# Fitting a helical minibinder to a DUF4440 protein

Let's begin with a methionine. It sits in a helix of our target, a DUF4440 domain-containing protein from Chloroflexota, and both helices of our 80-residue minibinder rest against it.

Here is the target: MSADPNIDEIVHRHGKAIVSMDIGQIMTDLMPEAMTKLQQAAGGGAAVQIHSYELLGHTRDGEDEVYDVKYIGPQSFTVRARWRRFGSEWKIADADIIARD

And here is the starting binder: SLAELKRTLRIYKKTFKLLKHILYNHYILTLKKIEKYAPGKNKKKEKKAAKKAYKINLKRAIAYYKRLKKEAIEAYEAEQ

Predicted starting complex, target first:
Amino acid sequence: MSADPNIDEIVHRHGKAIVSMDIGQIMTDLMPEAMTKLQQAAGGGAAVQIHSYELLGHTRDGEDEVYDVKYIGPQSFTVRARWRRFGSEWKIADADIIARD
Amino acid sequence: SLAELKRTLRIYKKTFKLLKHILYNHYILTLKKIEKYAPGKNKKKEKKAAKKAYKINLKRAIAYYKRLKKEAIEAYEAEQ
């Protein structure tokens, strides 16, 4: 593994964790404030069953790496996740659902 | 601060409970799909495998959640 993991690889790791329901990895990737956003979103029922994910876009916003990720299932939805470096690790500092199918 | 630690631990607990609930629902839906679509002779074996996978995932999740709490507490204590 490289000394500084590529943010693309970390975003894919998170998407895979969502699909596999790897709770530990999901929670590791989220700052507490982003966890609050997850609580609000999942309370709407969107996260019941996710079969796959698709990266739709990536934008650099200052020090942040913003990814739009579509989570595909019976009720697909798109999350705009704002990744920020905290020390040697990338974590999600904020996230919003920007589309629902 | 102690207030920040308590807030963080509360968020962790609520998030973990939510994710556990979602994991359980996914497992239940998997069982329903097996019952509806799997050949009758394979249903018992497939349900057993699904239960085992669920238990393993849950056990790993609990262990990781405990570690996450411990790390937050240790970071707070180091700050004091």
């Amino acid at each position: 593994m490289s000394a500084d993991p590529n943010i693309d690889e970390i975003v894919h790791r998170h998407g895979k964790a969502i699909v596999s329901m790897d709770i530990g990895q999901i929670m590791t990737d989220l700052m507490p404030e982003a966890m609050t956003k997850l609580q609000q979103a999942a309370g709407g029922g969107a996260a019941v069953q996710i079969h796959s994910y698709e990266l739709l876009g990536h934008t650099r916003d200052g020090e942040d790496e913003v990814y739009d990720v579509k989570y595909i299932g019976p009720q697909s939805f798109t999350v705009r996740a704002r990744w920020r470096r905290f020390g040697s690790e990338w974590k999600i500092a904020d996230a919003d659902i920007i589309a629902r199918d | 601060s102690l207030a920040e630690l308590k807030r963080t631990l509360r968020i962790y607990k609520k998030t973990f409970k939510l994710l556990k609930h979602i994991l359980y629902n996914h497992y239940i839906l998997t069982l329903k799909k097996i019952e509806k679509y799997a050949p009758g002779k394979n249903k018992k074996k497939e349900k057993k495998a699904a239960k085992k996978a669920y238990k393993i995932n849950l056990k790993r999740a609990i262990a990781y959640y405990k570690r996450l709490k411990k790390e937050a507490i240790e970071a707070y204590e180091a700050e004091q």

That methionine is target Met27. It shares the site with the hydrophobic Met21, Ile23 and Met35, and with the polar Asp22, Glu33 and Gln39. Nothing here is measured in a lab: the structures are computed, and each effect is judged from the predicted interface. Each design makes one binder substitution in the best design so far and is compared with it.

## 1. Leu18Arg

We first put arginine in place of Leu18, which lies in the binder's first helix against target Ala42. The prediction marks this variant as strongly affinity-lowering. No reliable bound arrangement emerges, probably because a long, charged side chain is a poor partner for alanine's methyl group.

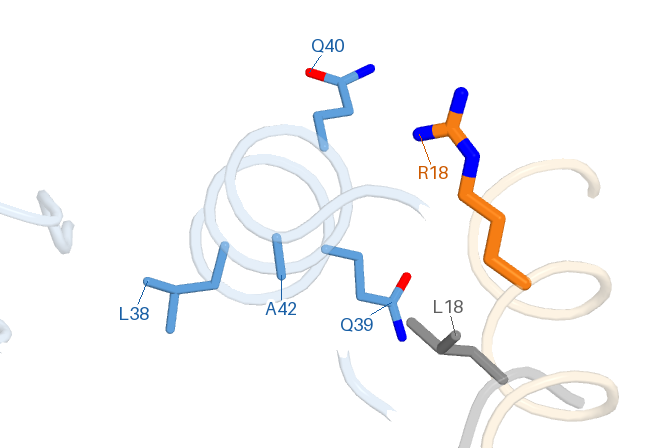
Leu18Arg beside target Leu38, Gln39 and Ala42, with the old side chain gray, the new one orange and target residues blue. In every panel, a dashed line is a polar contact in that particular model; a bond that most other predictions lack is treated as absent in the text.

## 2. Ile11Asn

Earlier in that helix, Ile11 touches target Pro32 and Met35 and has a backbone hydrogen bond with target Gln39. Carrying Ile11Asn, the binder is predicted to attach far less firmly. Its placement becomes uncertain, which suggests that a polar amide cannot replace isoleucine's hydrophobic packing.

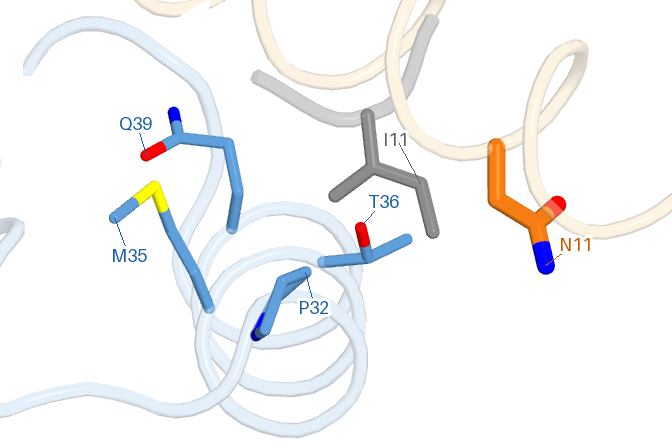
Ile11Asn with target Pro32, Met35, Thr36 and Gln39.

## 3. Thr15Tyr

One turn along, binder Thr15 nestles against target Met27 and Met35 while hydrogen bonding to target Gln39. With Thr15Tyr, the binder is expected to bind much less tightly. There is no convincing complex to inspect; presumably the ring needs more room than this spot offers.

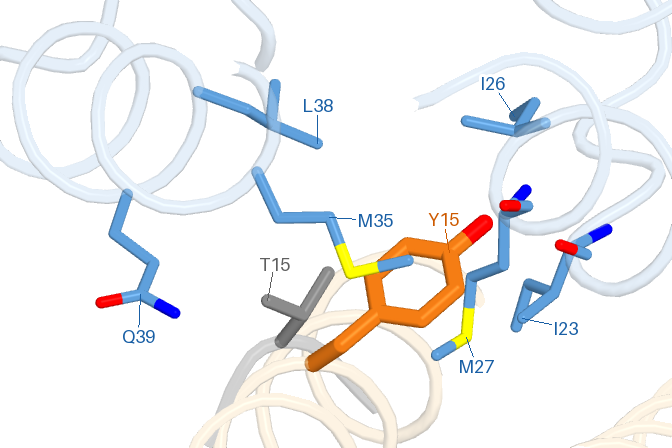
Thr15Tyr, laid onto the earlier design's pose, among target residues including Met27, Met35 and Gln39.

## 4. Thr15Val

Valine matches the shape of Thr15 but lacks a hydroxyl to offer target Gln39. Should the binder carry Thr15Val, its predicted affinity falls. Valine touches target Met35 and Gln39, but the hydrogen bond and the Met27 contact disappear, as do hydrogen bonds from binder Ile11 and Asn57. Shape alone seems insufficient.

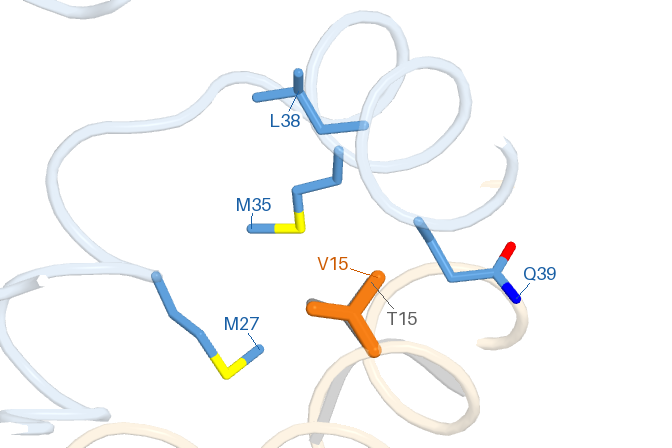
Thr15Val with target Met27, Met35, Leu38 and Gln39.

## 5. Leu19Ser

Now serine replaces Leu19, a first-helix residue covering target Ile23 and Met27. This substitution is computed to lower affinity sharply. The binder finds no dependable position, likely because small, polar serine leaves that hydrophobic surface uncovered.

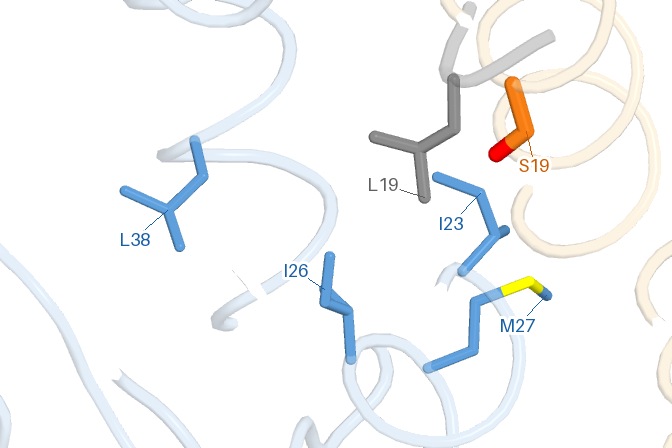
Leu19Ser with target Ile23, Ile26, Met27 and Leu38.

## 6. Thr15Ser

Back at binder Thr15, beside target Met27, Met35 and Gln39, serine keeps the hydroxyl and drops the methyl. Carrying Thr15Ser, the modelled binder attaches far less firmly.

Serine still bonds to target Gln39, but the binder shifts. Ser15 now meets target Thr36 instead of the methionines, and binder Ile11 loses its hold on target Pro32, Met35 and Gln39. Taken together, the variants here suggest a need for threonine's hydroxyl, methyl and compact size.

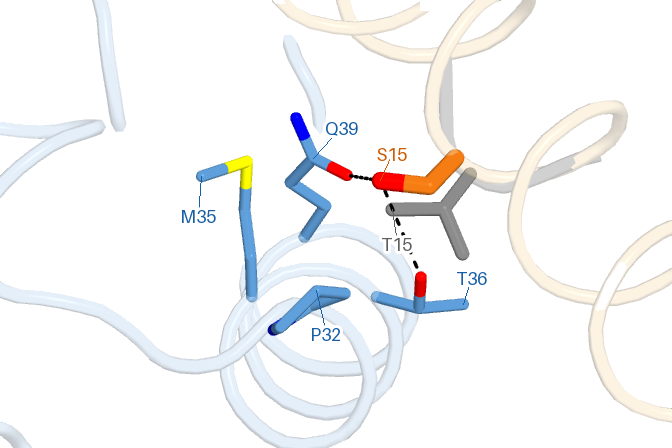
Thr15Ser with target Pro32, Met35, Thr36 and Gln39, the old binder laid onto the new pose.

## 7. Ala61Leu

Let's cross to the binder's second helix, where Ala61 touches target Ile23. With Ala61Leu, we expect much looser binding. Leucine keeps that contact, but binder Tyr64 now engages target Met27, while binder Thr15 and Phe16 lose it. The added bulk may upset how the helices share this surface.

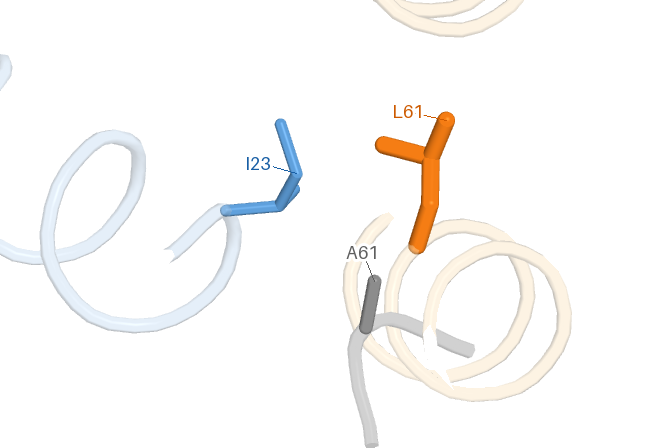
Ala61Leu beside target Ile23.

## 8. Lys20Tyr

Lys20, in the first helix, only grazes target Ile23. Should it become tyrosine, predicted affinity drops steeply. The ring also just grazes that residue, while binder Asn57 loses its hydrogen bond to target Ser20, and binder Arg60 its salt bridge to target Asp22. The cost appears to be indirect.

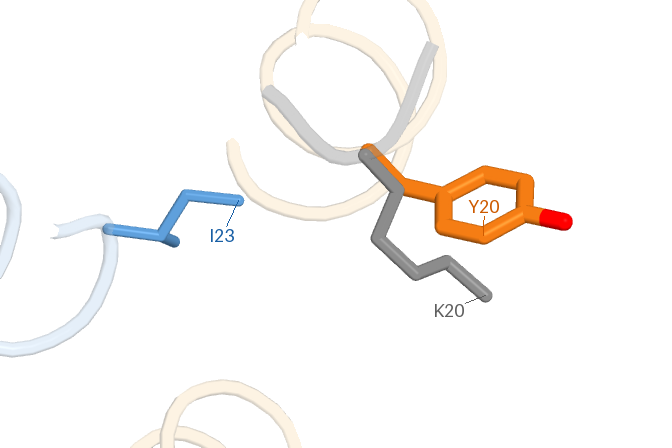
Lys20Tyr beside target Ile23.

## 9. Thr8Leu

Near the start of the first helix, Thr8 scarcely reaches target Pro32. Variant Thr8Leu is predicted to enhance affinity. Leucine settles against the proline, and binder Leu18 and Leu19 both pick up target Leu38, although binder Phe16 lets go of target Ile23. A longer nonpolar side chain plausibly suits the proline ring. This replaces the starting binder as the best design so far.

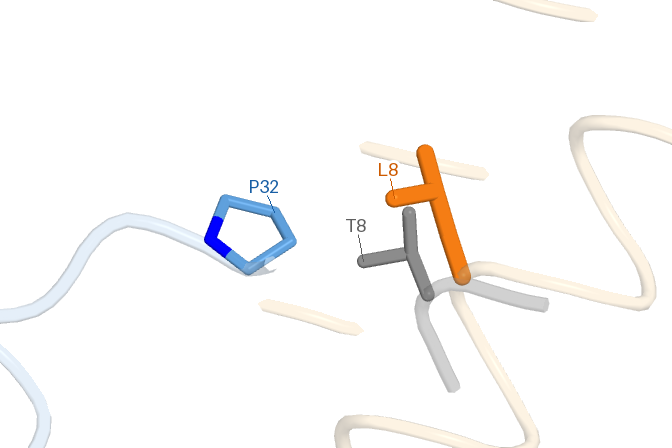
Thr8Leu beside target Pro32.

## 10. Leu23Phe

Binder Leu23, also in the first helix, leans on target Met21 and Ile23. Carrying Leu23Phe, the binder is expected to hold on far less firmly. Phenylalanine keeps both partners, but contacts go elsewhere, including binder Phe16 with target Met27 and binder Asn57 with target Ser20. Accommodating the ring may disturb the wider fit.

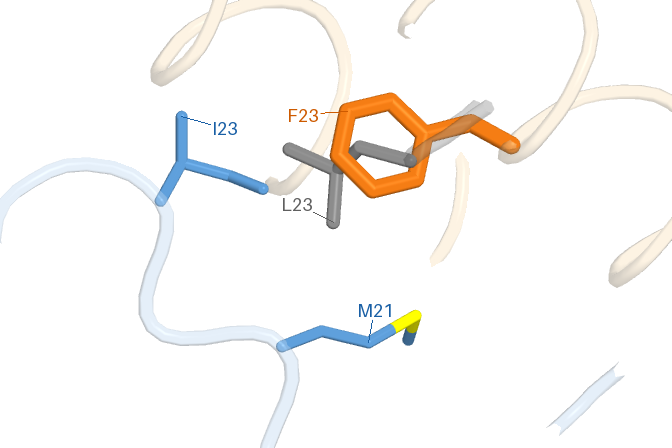
Leu23Phe with target Met21 and Ile23.

## 11. Lys33Leu

Farther along that helix, Lys33 makes a hydrogen bond to target Gln49. With Lys33Leu, computed binding is much weaker. Leucine finds no lasting partner, and binder Asn25 comes away from target Ala47. The lysine's amino group probably helps secure this target loop, a job a hydrocarbon cannot do in the same way.

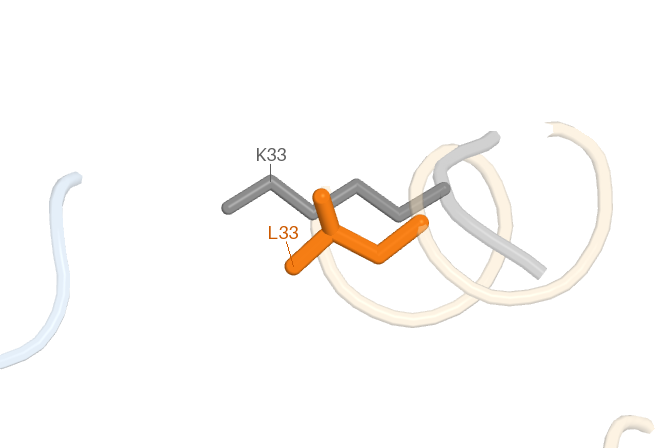
Lys33Leu, the old binder laid onto the new pose, with no target residue near enough to draw.

## 12. Tyr64Ala

In the best design so far, second-helix Tyr64 lies over target Met27 and Thr28. Should the binder carry Tyr64Ala, its predicted affinity rises. Alanine sits against target Gly24, and binder Arg67 gains a hydrogen bond to target Thr28. Removing the ring may let the helix settle more comfortably beside the glycine. We carry Tyr64Ala forward together with Thr8Leu.

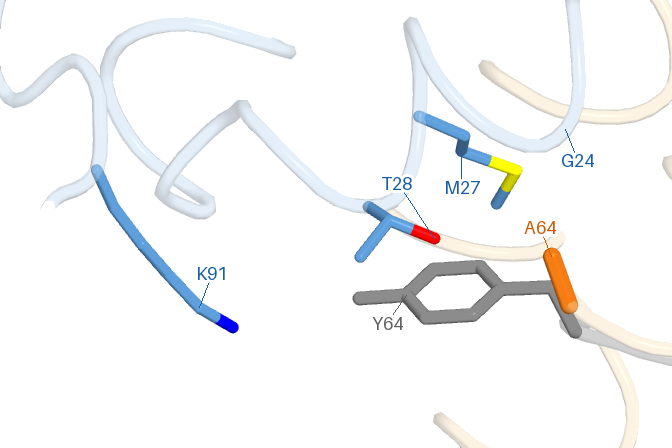
Tyr64Ala with target Gly24, Met27, Thr28 and Lys91.

## 13. Leu23Tyr

We return to binder Leu23, against target Met21 and Ile23, this time with tyrosine. The prediction classes this variant as affinity-lowering. Both contacts survive and some packing is added nearby, yet binder Asn25 and Asn57 lose hydrogen bonds to the target backbone at Gly45 and Ser20, respectively. As with phenylalanine, a ring seems to fit at the expense of other contacts.

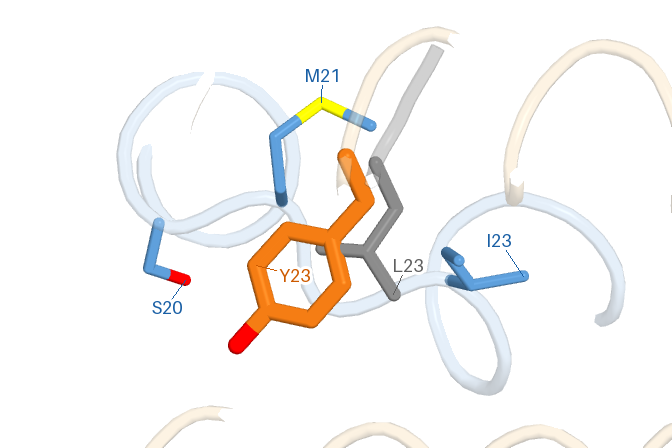
Leu23Tyr with target Ser20, Met21 and Ile23.

## 14. Ala61Leu

Binder Ala61, on target Ile23, again becomes leucine, now with alanine at nearby position 64. Carrying Ala61Leu, this binder is predicted to attach about as firmly as the best design so far.

Leucine reaches target Ile23, Gly24 and Met27, while binder Phe16 loses target Met27. Compare design 7: removing Tyr64 has perhaps made room, so a substitution's effect can depend on its neighbours. Ala61 stays.

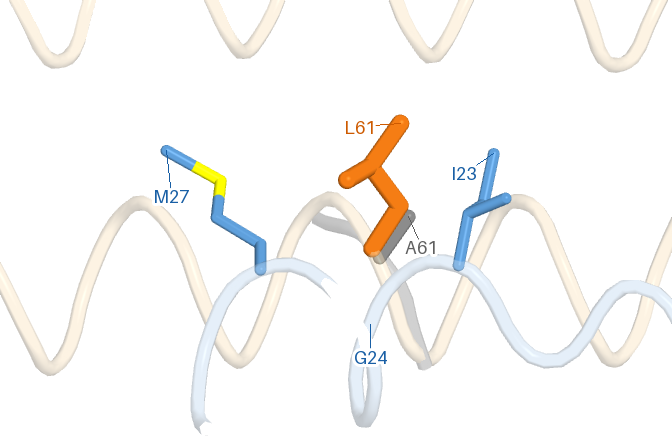
Ala61Leu with target Ile23, Gly24 and Met27.

## 15. Leu8Ser

Next is binder Leu8, resting on target Pro32. With Leu8Ser, the binder is expected to bind about as tightly. Serine hardly reaches the proline, but binder Tyr12 now does and may compensate. So leucine's earlier advantage over threonine does not make its contact essential in this background. We keep Leu8.

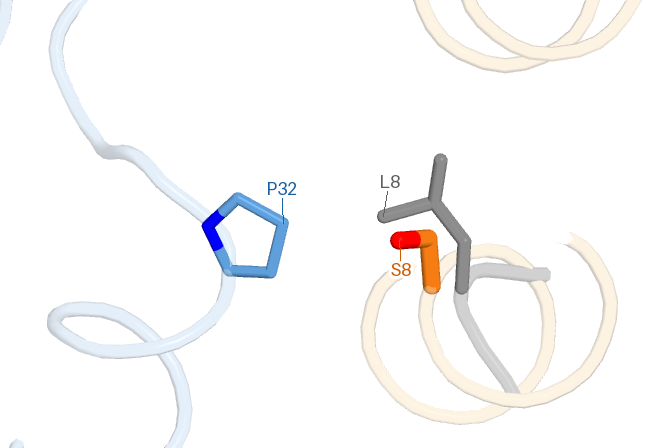
Leu8Ser beside target Pro32.

## 16. Asn57Asp

Asn57, in the second helix, hydrogen bonds to the backbone of target Ser20 and Met21. Should it become aspartate, modelled affinity falls. The new residue only brushes those partners, and binder Lys33 loses its bond to target Gln49. The likely reason is that asparagine can donate hydrogen bonds to backbone carbonyls, whereas charged aspartate cannot.

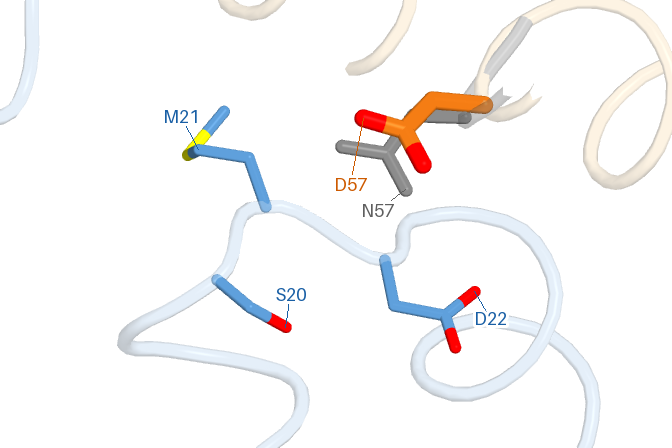
Asn57Asp with target Ser20, Met21 and Asp22.

## 17. Lys6Leu

Lys6, early in the first helix, has no persistent contact with the target. Variant Lys6Leu is computed to leave affinity roughly unchanged. Leucine finds no partner either, so the position probably lies outside the interface. The substitution is not kept.

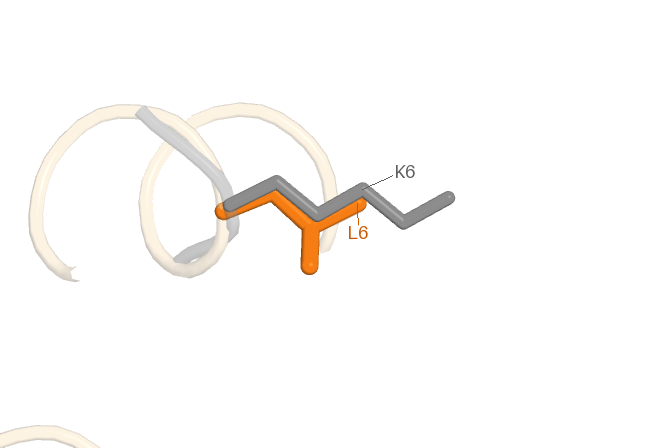
Lys6Leu, with no target residue close enough to show.

## 18. Leu29Ala

Later in the same helix, Leu29 lies against target Gln49. Carrying Leu29Ala, the binder attaches with about equal predicted firmness. Alanine makes only glancing contact, suggesting that packing against this polar loop residue contributes little. Leu29 remains.

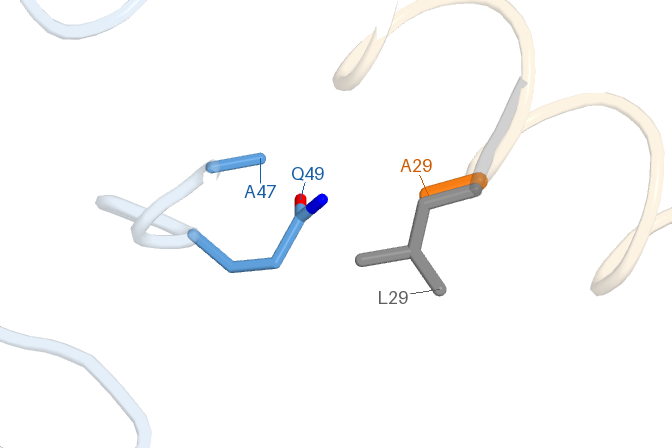
Leu29Ala with target Ala47 and Gln49.

## 19. Arg7Lys

First-helix Arg7 forms a salt bridge with target Glu33. Should the binder carry Arg7Lys, its affinity is expected to hold roughly steady. Lysine keeps the charge but makes no stable contact, while binder Tyr12 gains target Met27. The bridge seems dispensable, perhaps because water competes for these charged groups. We retain Arg7.

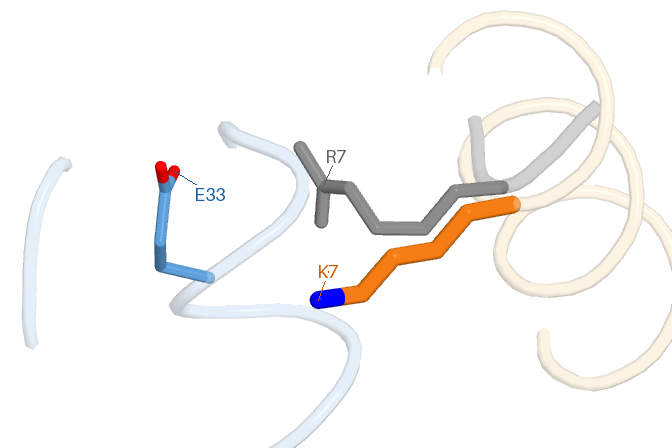
Arg7Lys beside target Glu33.

## What this target wants

The best design overall is design 12, which combines Thr8Leu and Tyr64Ala. It has a confidently modelled interface and is predicted to bind far better than the start.

Here is its sequence: SLAELKRLLRIYKKTFKLLKHILYNHYILTLKKIEKYAPGKNKKKEKKAAKKAYKINLKRAIAAYKRLKKEAIEAYEAEQ

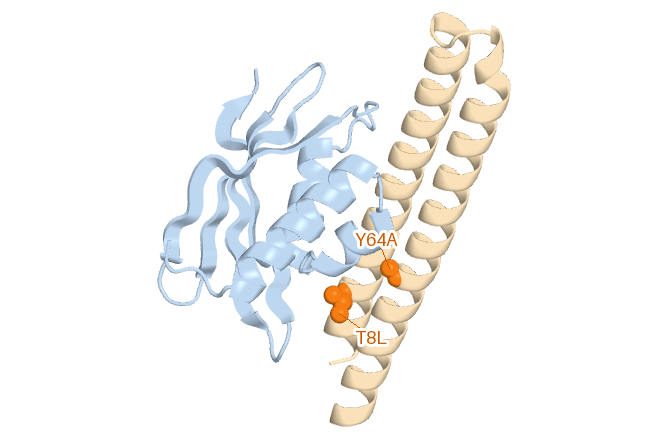
The final complex, with the target pale blue, the binder pale orange and the Thr8Leu and Tyr64Ala side chains as orange spheres.

So what should we take away? The predictions favor a hydrophobic stripe on the binder's first helix, with Ile11, Leu18, Leu19 and Leu23 covering the target's methionines and their nonpolar neighbours. Within that stripe they favor threonine at position 15, which both packs and bonds to target Gln39. At the target's loops they favor hydrogen bond donors: binder Asn57 for the backbone around target Met21, and binder Lys33 for target Gln49.

Alanine is preferred to tyrosine at binder position 64. Leucine is preferred to threonine at position 8, although serine does about as well once Ala64 is present. Binder positions 6, 7 and 29 tolerate the substitutions tried.

Finally, the predictions argue against polar or charged replacements at binder positions 11, 18 and 19, aromatic rings at 15, 20 and 23, and leucine at 61 while its neighbour at 64 is still a bulky tyrosine.